# Designing a minibinder against a dTTP/UTP pyrophosphatase

The target, a dTTP/UTP pyrophosphatase from Bacteroidota: MELFKKKIILASQSPRRSQLLRSAGFNFEVKLSDTEVEETYPAGLPVEEVAAFLAEKKAAAAFHLIENDEILLTADSIVHLEDTIFGKPRDYDDAFQILSRLSGRAHEVITGVCLWSKKKKVTFSGYSRVFFEQLSPKEIDYYIKNYQPWDKAGAYAIQEWIGLCKVSKIEGTYTNIMGLPVELVYRHLLRDFAEG

The starting design, an 80-residue minibinder: QELSEEEREFFEEELERLGRMAEMFMNNFQRRRRRIRHNHHHHHHDEEEEQLRRDMEIAIDFIIRQLQNLFEILMELLQQ

Folding the sequences together gives this model.
Amino acid sequence: MELFKKKIILASQSPRRSQLLRSAGFNFEVKLSDTEVEETYPAGLPVEEVAAFLAEKKAAAAFHLIENDEILLTADSIVHLEDTIFGKPRDYDDAFQILSRLSGRAHEVITGVCLWSKKKKVTFSGYSRVFFEQLSPKEIDYYIKNYQPWDKAGAYAIQEWIGLCKVSKIEGTYTNIMGLPVELVYRHLLRDFAEG
Amino acid sequence: QELSEEEREFFEEELERLGRMAEMFMNNFQRRRRRIRHNHHHHHHDEEEEQLRRDMEIAIDFIIRQLQNLFEILMELLQQ
């Protein structure tokens, strides 16, 4: 017996999001839109709303991919420290600078999620805080060269060497840091989408 | 060709949410425009105006796309 039966259309290229949904036993399919969505947002938007805004922006571009009573799922993750949102690094030097700034400090990971069907739309965010140990220049160089974090906000992925060896504490959920707050997704699906 | 109570509530709630978002964006843009006018002698005046214009375009485009999707859903439901 499946706990949630409706089919999810995941509009994300992230292998981590696909793996998380698979591991959690959801019925889903990956579909991608030909429409590219710029990861831009208006500068006056509060930091806690940026990821949700971007998730809805992606959802609007991908809504045509669902059929019948399928549920579209889009997501966007940001890494935030003080007044800075760290995007994907442009190159090696940018990745090095980002990791140097996160080194020895606590930063926030916020993942916005939009769930959207023909009859219902829910947008929410998961919040986590990640505590990095001090990262030496040699450790930063090692991570960048071996893991190539070009497509990762904040220049890292928590499931890789840096999360295994250099994170002392996590507040919030691990899955949110990986790119999808699965427990919140499950909660919203059951509460808001279980009945037609 | 009538919407159910559930469908009507969905559209009303979403339109209200988009209205609140649009108001938030407009308030932010008005405050920023006043600051730019007040700081007329700023070295980066033209850059601030251009960034404000880009931010307005991003916000307007977002609202329009959300409304377009809602309209498409409405037309599908009214045809059933």

The binder lays two helices across a site with three parts. At one end is a target loop running from T40 to P46. In the middle is a helix presenting F53, E56, K57, A60 and F63. At the other end, W116 and S117 lead into a run of lysines, K118 to K121.

Every structure and every change in binding described here comes from computation, and none from experiment. Each design is compared with the parent sequence, meaning the best one found up to that point.

1. The first substitution is F62→Y, in the binder's second helix, where the phenylalanine rests against target residues F53, E56 and K57. Taken alone, this variant may well bind far less tightly than the parent sequence, and it is dropped. The model cannot place the binder reliably, so there are no new contacts to read. Tyrosine adds only a hydroxyl, which suggests that the ring sits where a polar tip finds no room or no partner.

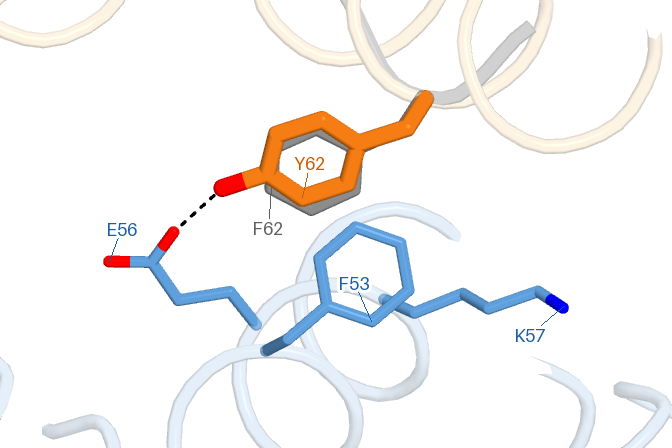
F62→Y beside target F53, E56 and K57, with the old side chain in gray, the new one in orange and the target's residues in blue. In every panel, a dashed line is a polar contact in that particular model; a bond that most other predictions lack is treated as absent in the text.

2. E76→K changes a glutamate near the end of the second helix that forms a salt bridge with target K118. The predicted effect on binding is strongly detrimental, and the parent stays. Again no trustworthy arrangement of the complex emerges. A likely cause is the new positive charge, which would face a lysine-rich stretch of the target.

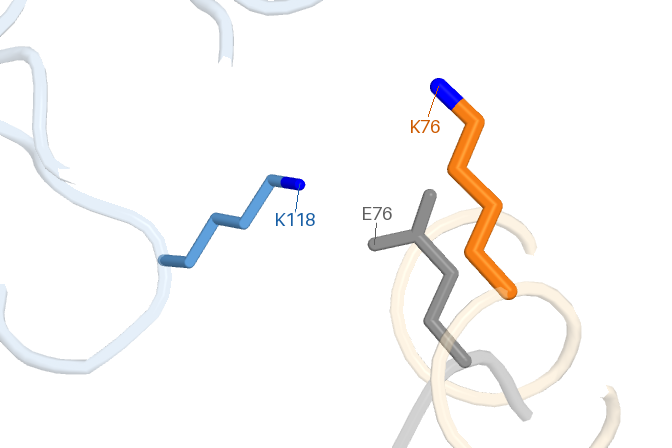
E76→K next to target K118.

3. Q66→N shortens a second-helix side chain that hydrogen bonds to the backbone of target E56 and to target K121. Carrying it, the binder is expected to form a weaker interaction than the parent does, so Q66 stays. The binder's position becomes uncertain. Asparagine has the same amide on a stalk one carbon shorter, and probably cannot reach both partners.

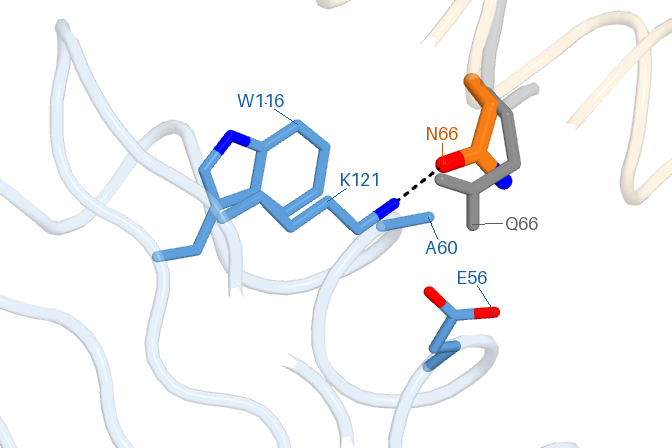
Q66→N among target E56, A60, W116 and K121.

4. Q66→Y puts an aromatic ring in place of that same link to target E56 and K121. This variant may well bind much less tightly than the parent sequence, and is also set aside. It yields no dependable model of the complex. With both a shorter and a bulkier residue faring poorly, the position seems to need glutamine's particular reach and its ability to donate and accept hydrogen bonds.

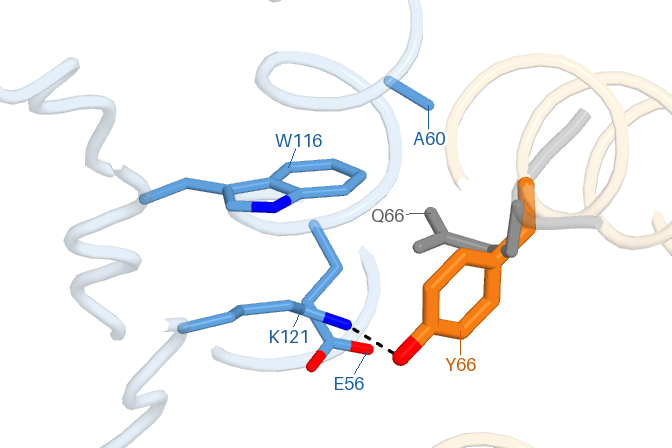
Q66→Y with target E56, A60, W116 and K121 around it.

5. M21→K is in the binder's first helix, where the methionine only grazes target F53. The computed effect on binding is favorable, and this design becomes the parent sequence. The lysine makes light contact with target E56. No salt bridge appears in this model, but a positive charge near that glutamate is plausibly worth more than a marginal hydrophobic contact.

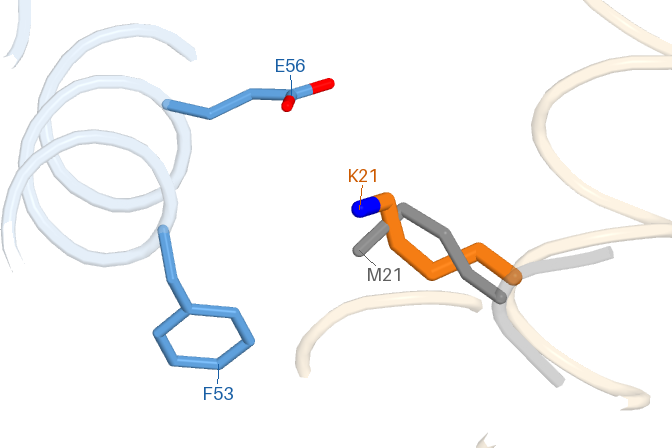
M21→K near target F53 and E56.

6. R32→T replaces a first-helix arginine that just brushes G44 in the target loop. With threonine here, the modelled interaction is weaker than the parent's, and R32 is kept. The new residue makes no lasting contact with the target. So faint a lost contact hardly explains the result, though threonine's modest helix propensity may contribute.

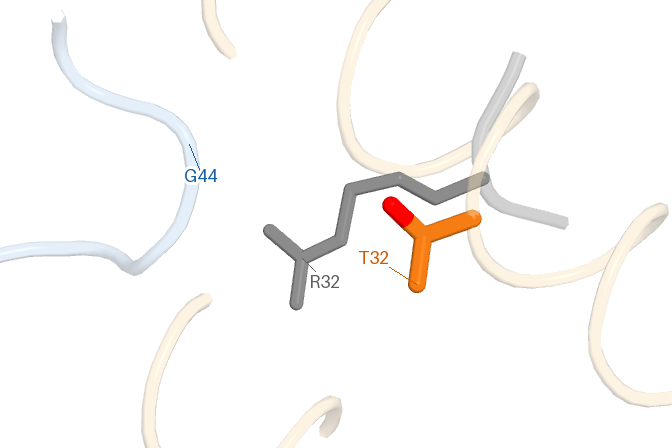
R32→T beside target G44.

7. R17→E reverses a charge in the first helix, where the arginine pairs with target E56 while lying close to the like-charged target K121. On its own, this substitution is predicted to make binding far weaker, and it is not kept. E17 has no stable contact with the target. Binder K21 takes up a salt bridge with E56 and binder E14 settles against K121, evidently without making up the loss. Putting an acid near E56 probably replaces attraction with repulsion.

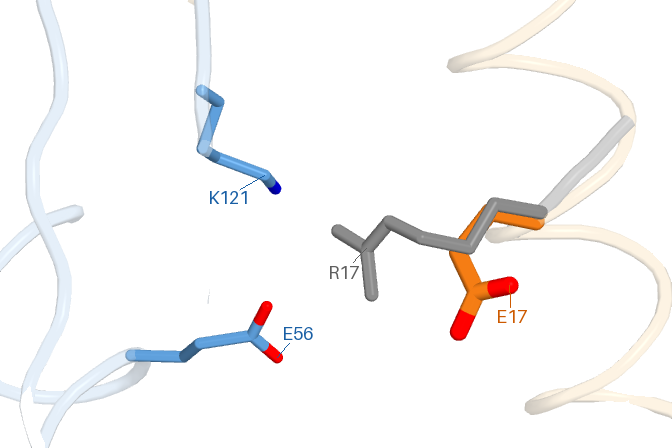
R17→E with target E56 and K121.

8. K21→Y and I73→D are made together. Binder K21 lightly touches target E56, while I73, on the second helix, lies against target F63 and W116. Their joint effect on predicted binding is severely detrimental, and neither is carried forward. The complex can no longer be modelled with any certainty. Aspartate would be costly to bury against aromatic rings, and tyrosine removes the positive charge near E56, but this design cannot apportion the blame.

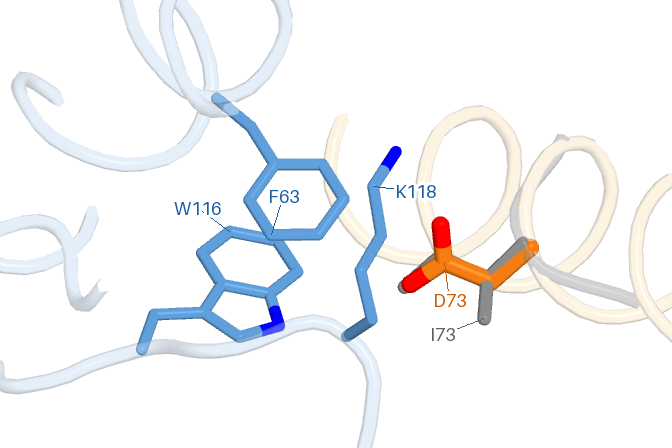
I73→D near target F63, W116 and K118.

9. R17→K and E76→W alter the binder's salt bridges to target E56 and K118, respectively. Carrying both, the binder forms a weaker computed interaction than the parent, which stays in place. K17 loses E56 and only skims target K121. W76 lies against K118 with no charge to pair, and binder N69 gains contact with target F63. Lysine may be a poor stand-in for arginine's longer, broader side chain, although either substitution could be responsible.

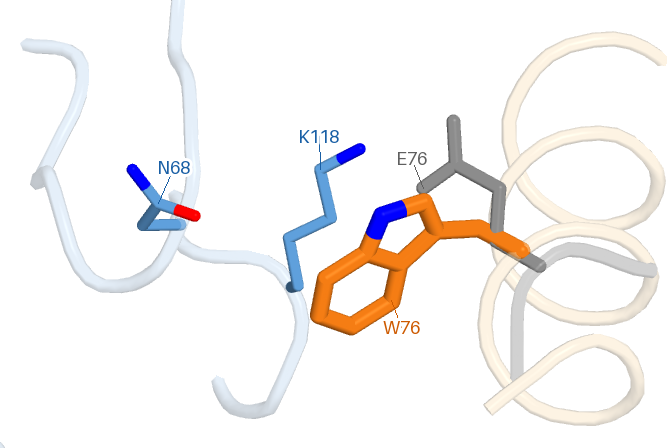
E76→W beside target N68 and K118.

10. I58→M changes a second-helix residue nestled among target T40, Y41, P42 and F53. This variant may well bind far more weakly than the parent sequence, so I58 remains. Methionine keeps the loop contacts but loses F53, and the new contacts that binder R32 makes with target A43 do not rescue it. Isoleucine's compact, branched shape probably fills the corner between loop and helix better than a flexible, unbranched chain.

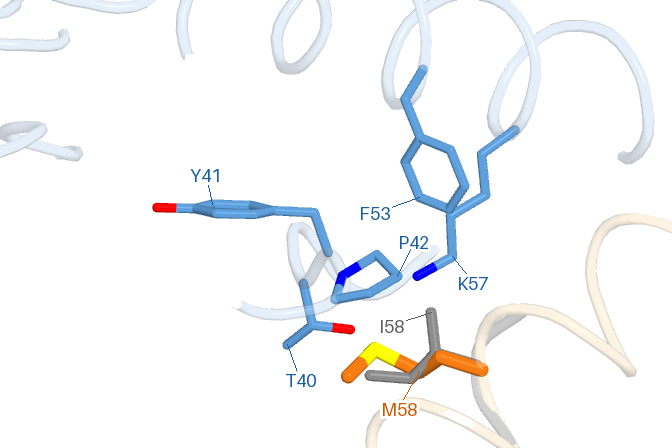
I58→M among target T40, Y41, P42, F53 and K57.

11. N69→V replaces a second-helix asparagine that hydrogen bonds to the backbone of target A60 and leans on target W116. The predicted effect on binding is strongly favorable, and this is the new parent sequence. Valine fits against A60, F63 and W116 together. Elsewhere on the binder, Q66 gains contact with W116, E14 rests against K121 and R32 hydrogen bonds to the backbone of A43, while R65 leaves A60 and I73 leaves W116. The patch is hydrophobic, so covering it with a small nonpolar side chain is probably worth more than the lost hydrogen bond.

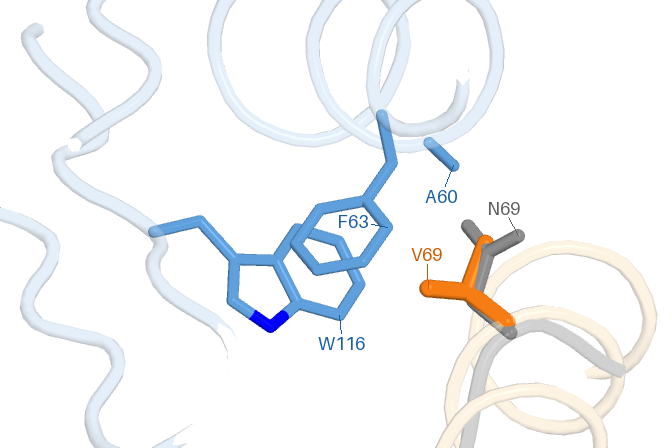
N69→V against target A60, F63 and W116.

12. R32→V and D55→V come together, one on each binder helix. Both old residues hydrogen bond to the backbone of target A43, and D55 also lies against P42 and A43. With the two valines, the binder's expected interaction roughly matches the parent's, and the parent is retained. V55 contacts A43, while V32 only grazes A43 and G44. Binder N28 now hydrogen bonds to the A43 backbone and rests on G44, and K21 pairs with target E56. These gains may offset the losses, suggesting that the loop can be held in more than one way.

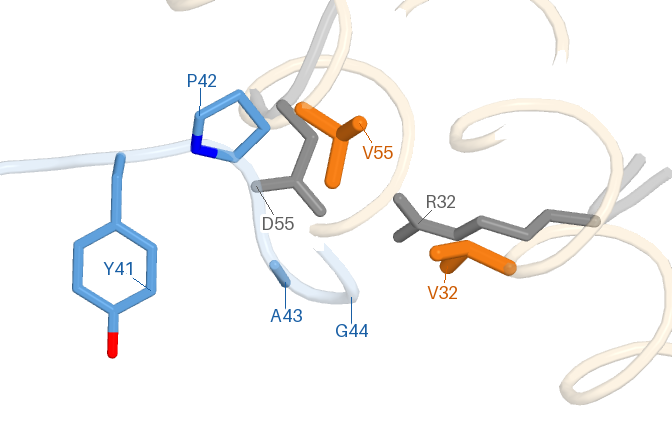
R32→V and D55→V around target Y41, P42, A43 and G44.

13. F10→E and E14→D both sit early in the first helix. F10 lies along target K119 and K120, and E14 rests against target K121 and forms a salt bridge with it. This double variant may well bind much less tightly than the parent sequence, and is dropped. E10 makes only glancing contact with its lysines, D14 has no steady partner, and binder R32 loses its hydrogen bond to A43, although K21 pairs with E56. Acids might seem a natural match for lysines, but these side chains probably cover the lysines' nonpolar stalks poorly. The two effects cannot be separated.

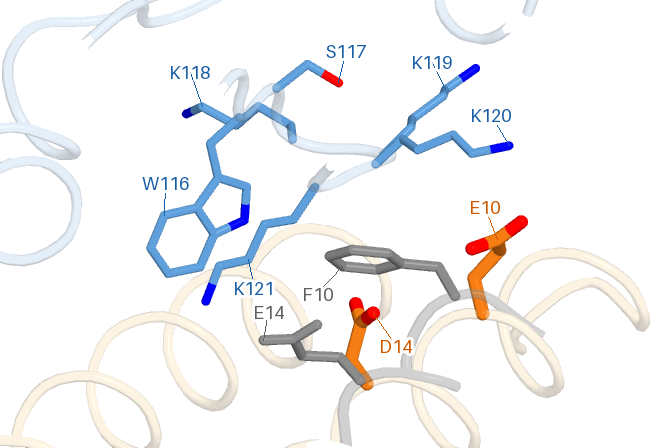
F10→E and E14→D alongside target W116 through K121.

14. E76→Y replaces the binder glutamate that both lies against target K118 and pairs with its charge. The computed effect on binding is about neutral, and the parent keeps E76. Tyrosine stays in contact with K118, and binder I73 regains target W116. The salt bridge therefore looks replaceable by a ring, which supports the idea that lysine's trouble at this position is repulsion.

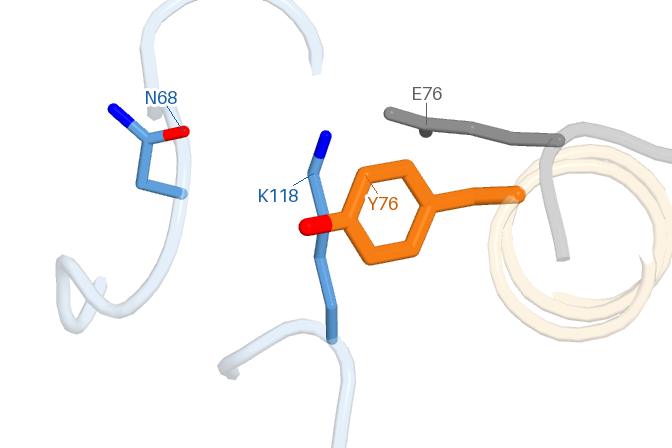
E76→Y beside target N68 and K118.

15. E14→Q and N28→I are both in the first helix. E14 has its close contact and salt bridge with target K121, while N28 scarcely reaches target G44. Carrying the pair, the binder is predicted to form a stronger interaction than the parent, and both substitutions are carried forward. Q14 still lies against K121, without the salt bridge, and I28 covers G44 and L45. Binder M24 now reaches L45, F29 reaches P42 and K21 pairs with E56, while D55 loses some contact with A43. Broader hydrophobic contact with the loop is a plausible explanation, but neither substitution is tested alone.

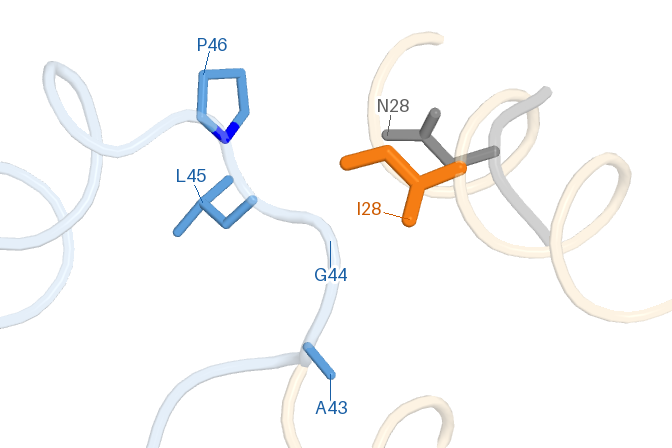
N28→I near target A43, G44, L45 and P46.

16. H41→N changes a histidine late in the binder's first helix that has no regular contact with the target. This variant may well bind about as tightly as the parent sequence, which stays. The asparagine makes no steady contact either, as fits a position away from the interface. The salt bridge between binder K21 and target E56 disappears, with little apparent cost.

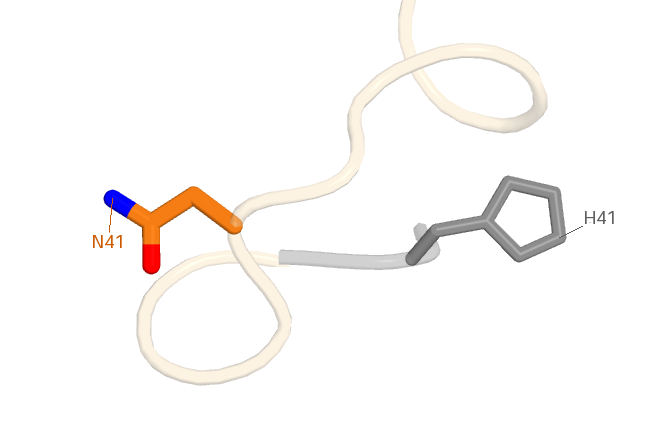
H41→N, with the old binder laid onto the new pose and no target residue close enough to draw.

17. H44→R is in the loop joining the binder's helices, where the histidine has no consistent partner on the target. The modelled effect on binding is essentially neutral, and the substitution is not kept. Arginine finds no partner either, so the added charge is probably too far away to matter.

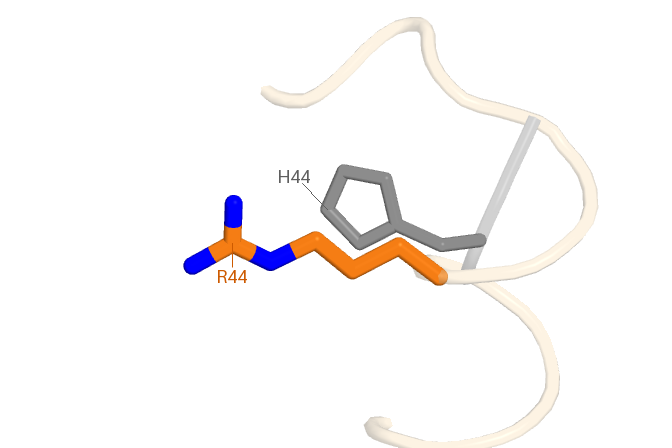
H44→R, with no target residue near enough to be shown.

The best design overall is design 15, which carries E14→Q, M21→K, N28→I and N69→V. It is predicted to bind far better than the starting design, and its interface is modelled with confidence.

Its sequence: QELSEEEREFFEEQLERLGRKAEMFMNIFQRRRRRIRHNHHHHHHDEEEEQLRRDMEIAIDFIIRQLQVLFEILMELLQQ

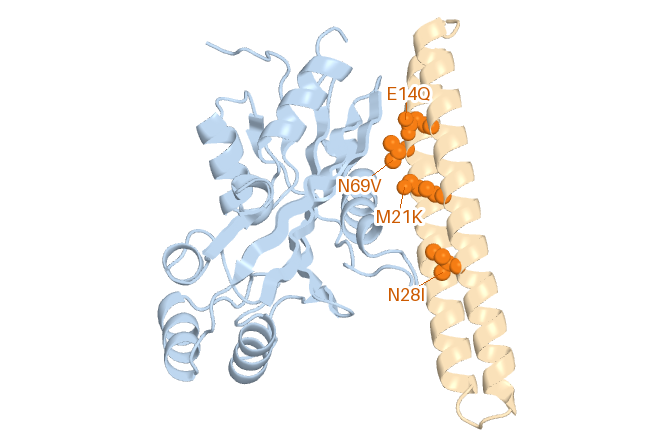
The final complex, with the target in pale blue, the binder in pale orange and the side chains that differ from the start as orange spheres.

What does this target want from a binder? The predictions favor a second helix whose side chains fit closely: isoleucine at 58 between the target loop and F53, phenylalanine at 62 over the target helix, and glutamine at 66 linking target E56 and K121. Even similar residues fare poorly at these positions. The largest predicted gain comes from a small hydrophobic residue, valine, at binder position 69, against target A60, F63 and W116. Isoleucine at 73 extends that contact along F63.

On the first helix, the predictions favor positive charge near target E56. That means lysine at 21, though its salt bridge comes and goes, and arginine at 17, though it is not among the final model's steady contacts. The best design also covers the target loop with nonpolar side chains at 24, 25, 28 and 29, while R32 and D55 supply backbone hydrogen bonds that appear replaceable.

Along the target's lysines, contact seems to count for more than opposite charge: the best design has phenylalanine at 10 and glutamine at 14, and position 76 accepts glutamate or tyrosine. The predictions argue against a lysine at 76 or a glutamate at 17 and, on the evidence of paired substitutions only, against acids at 10 and 73 or a shorter side chain at 14. The substitutions at binder positions 41 and 44, away from the target, make little predicted difference.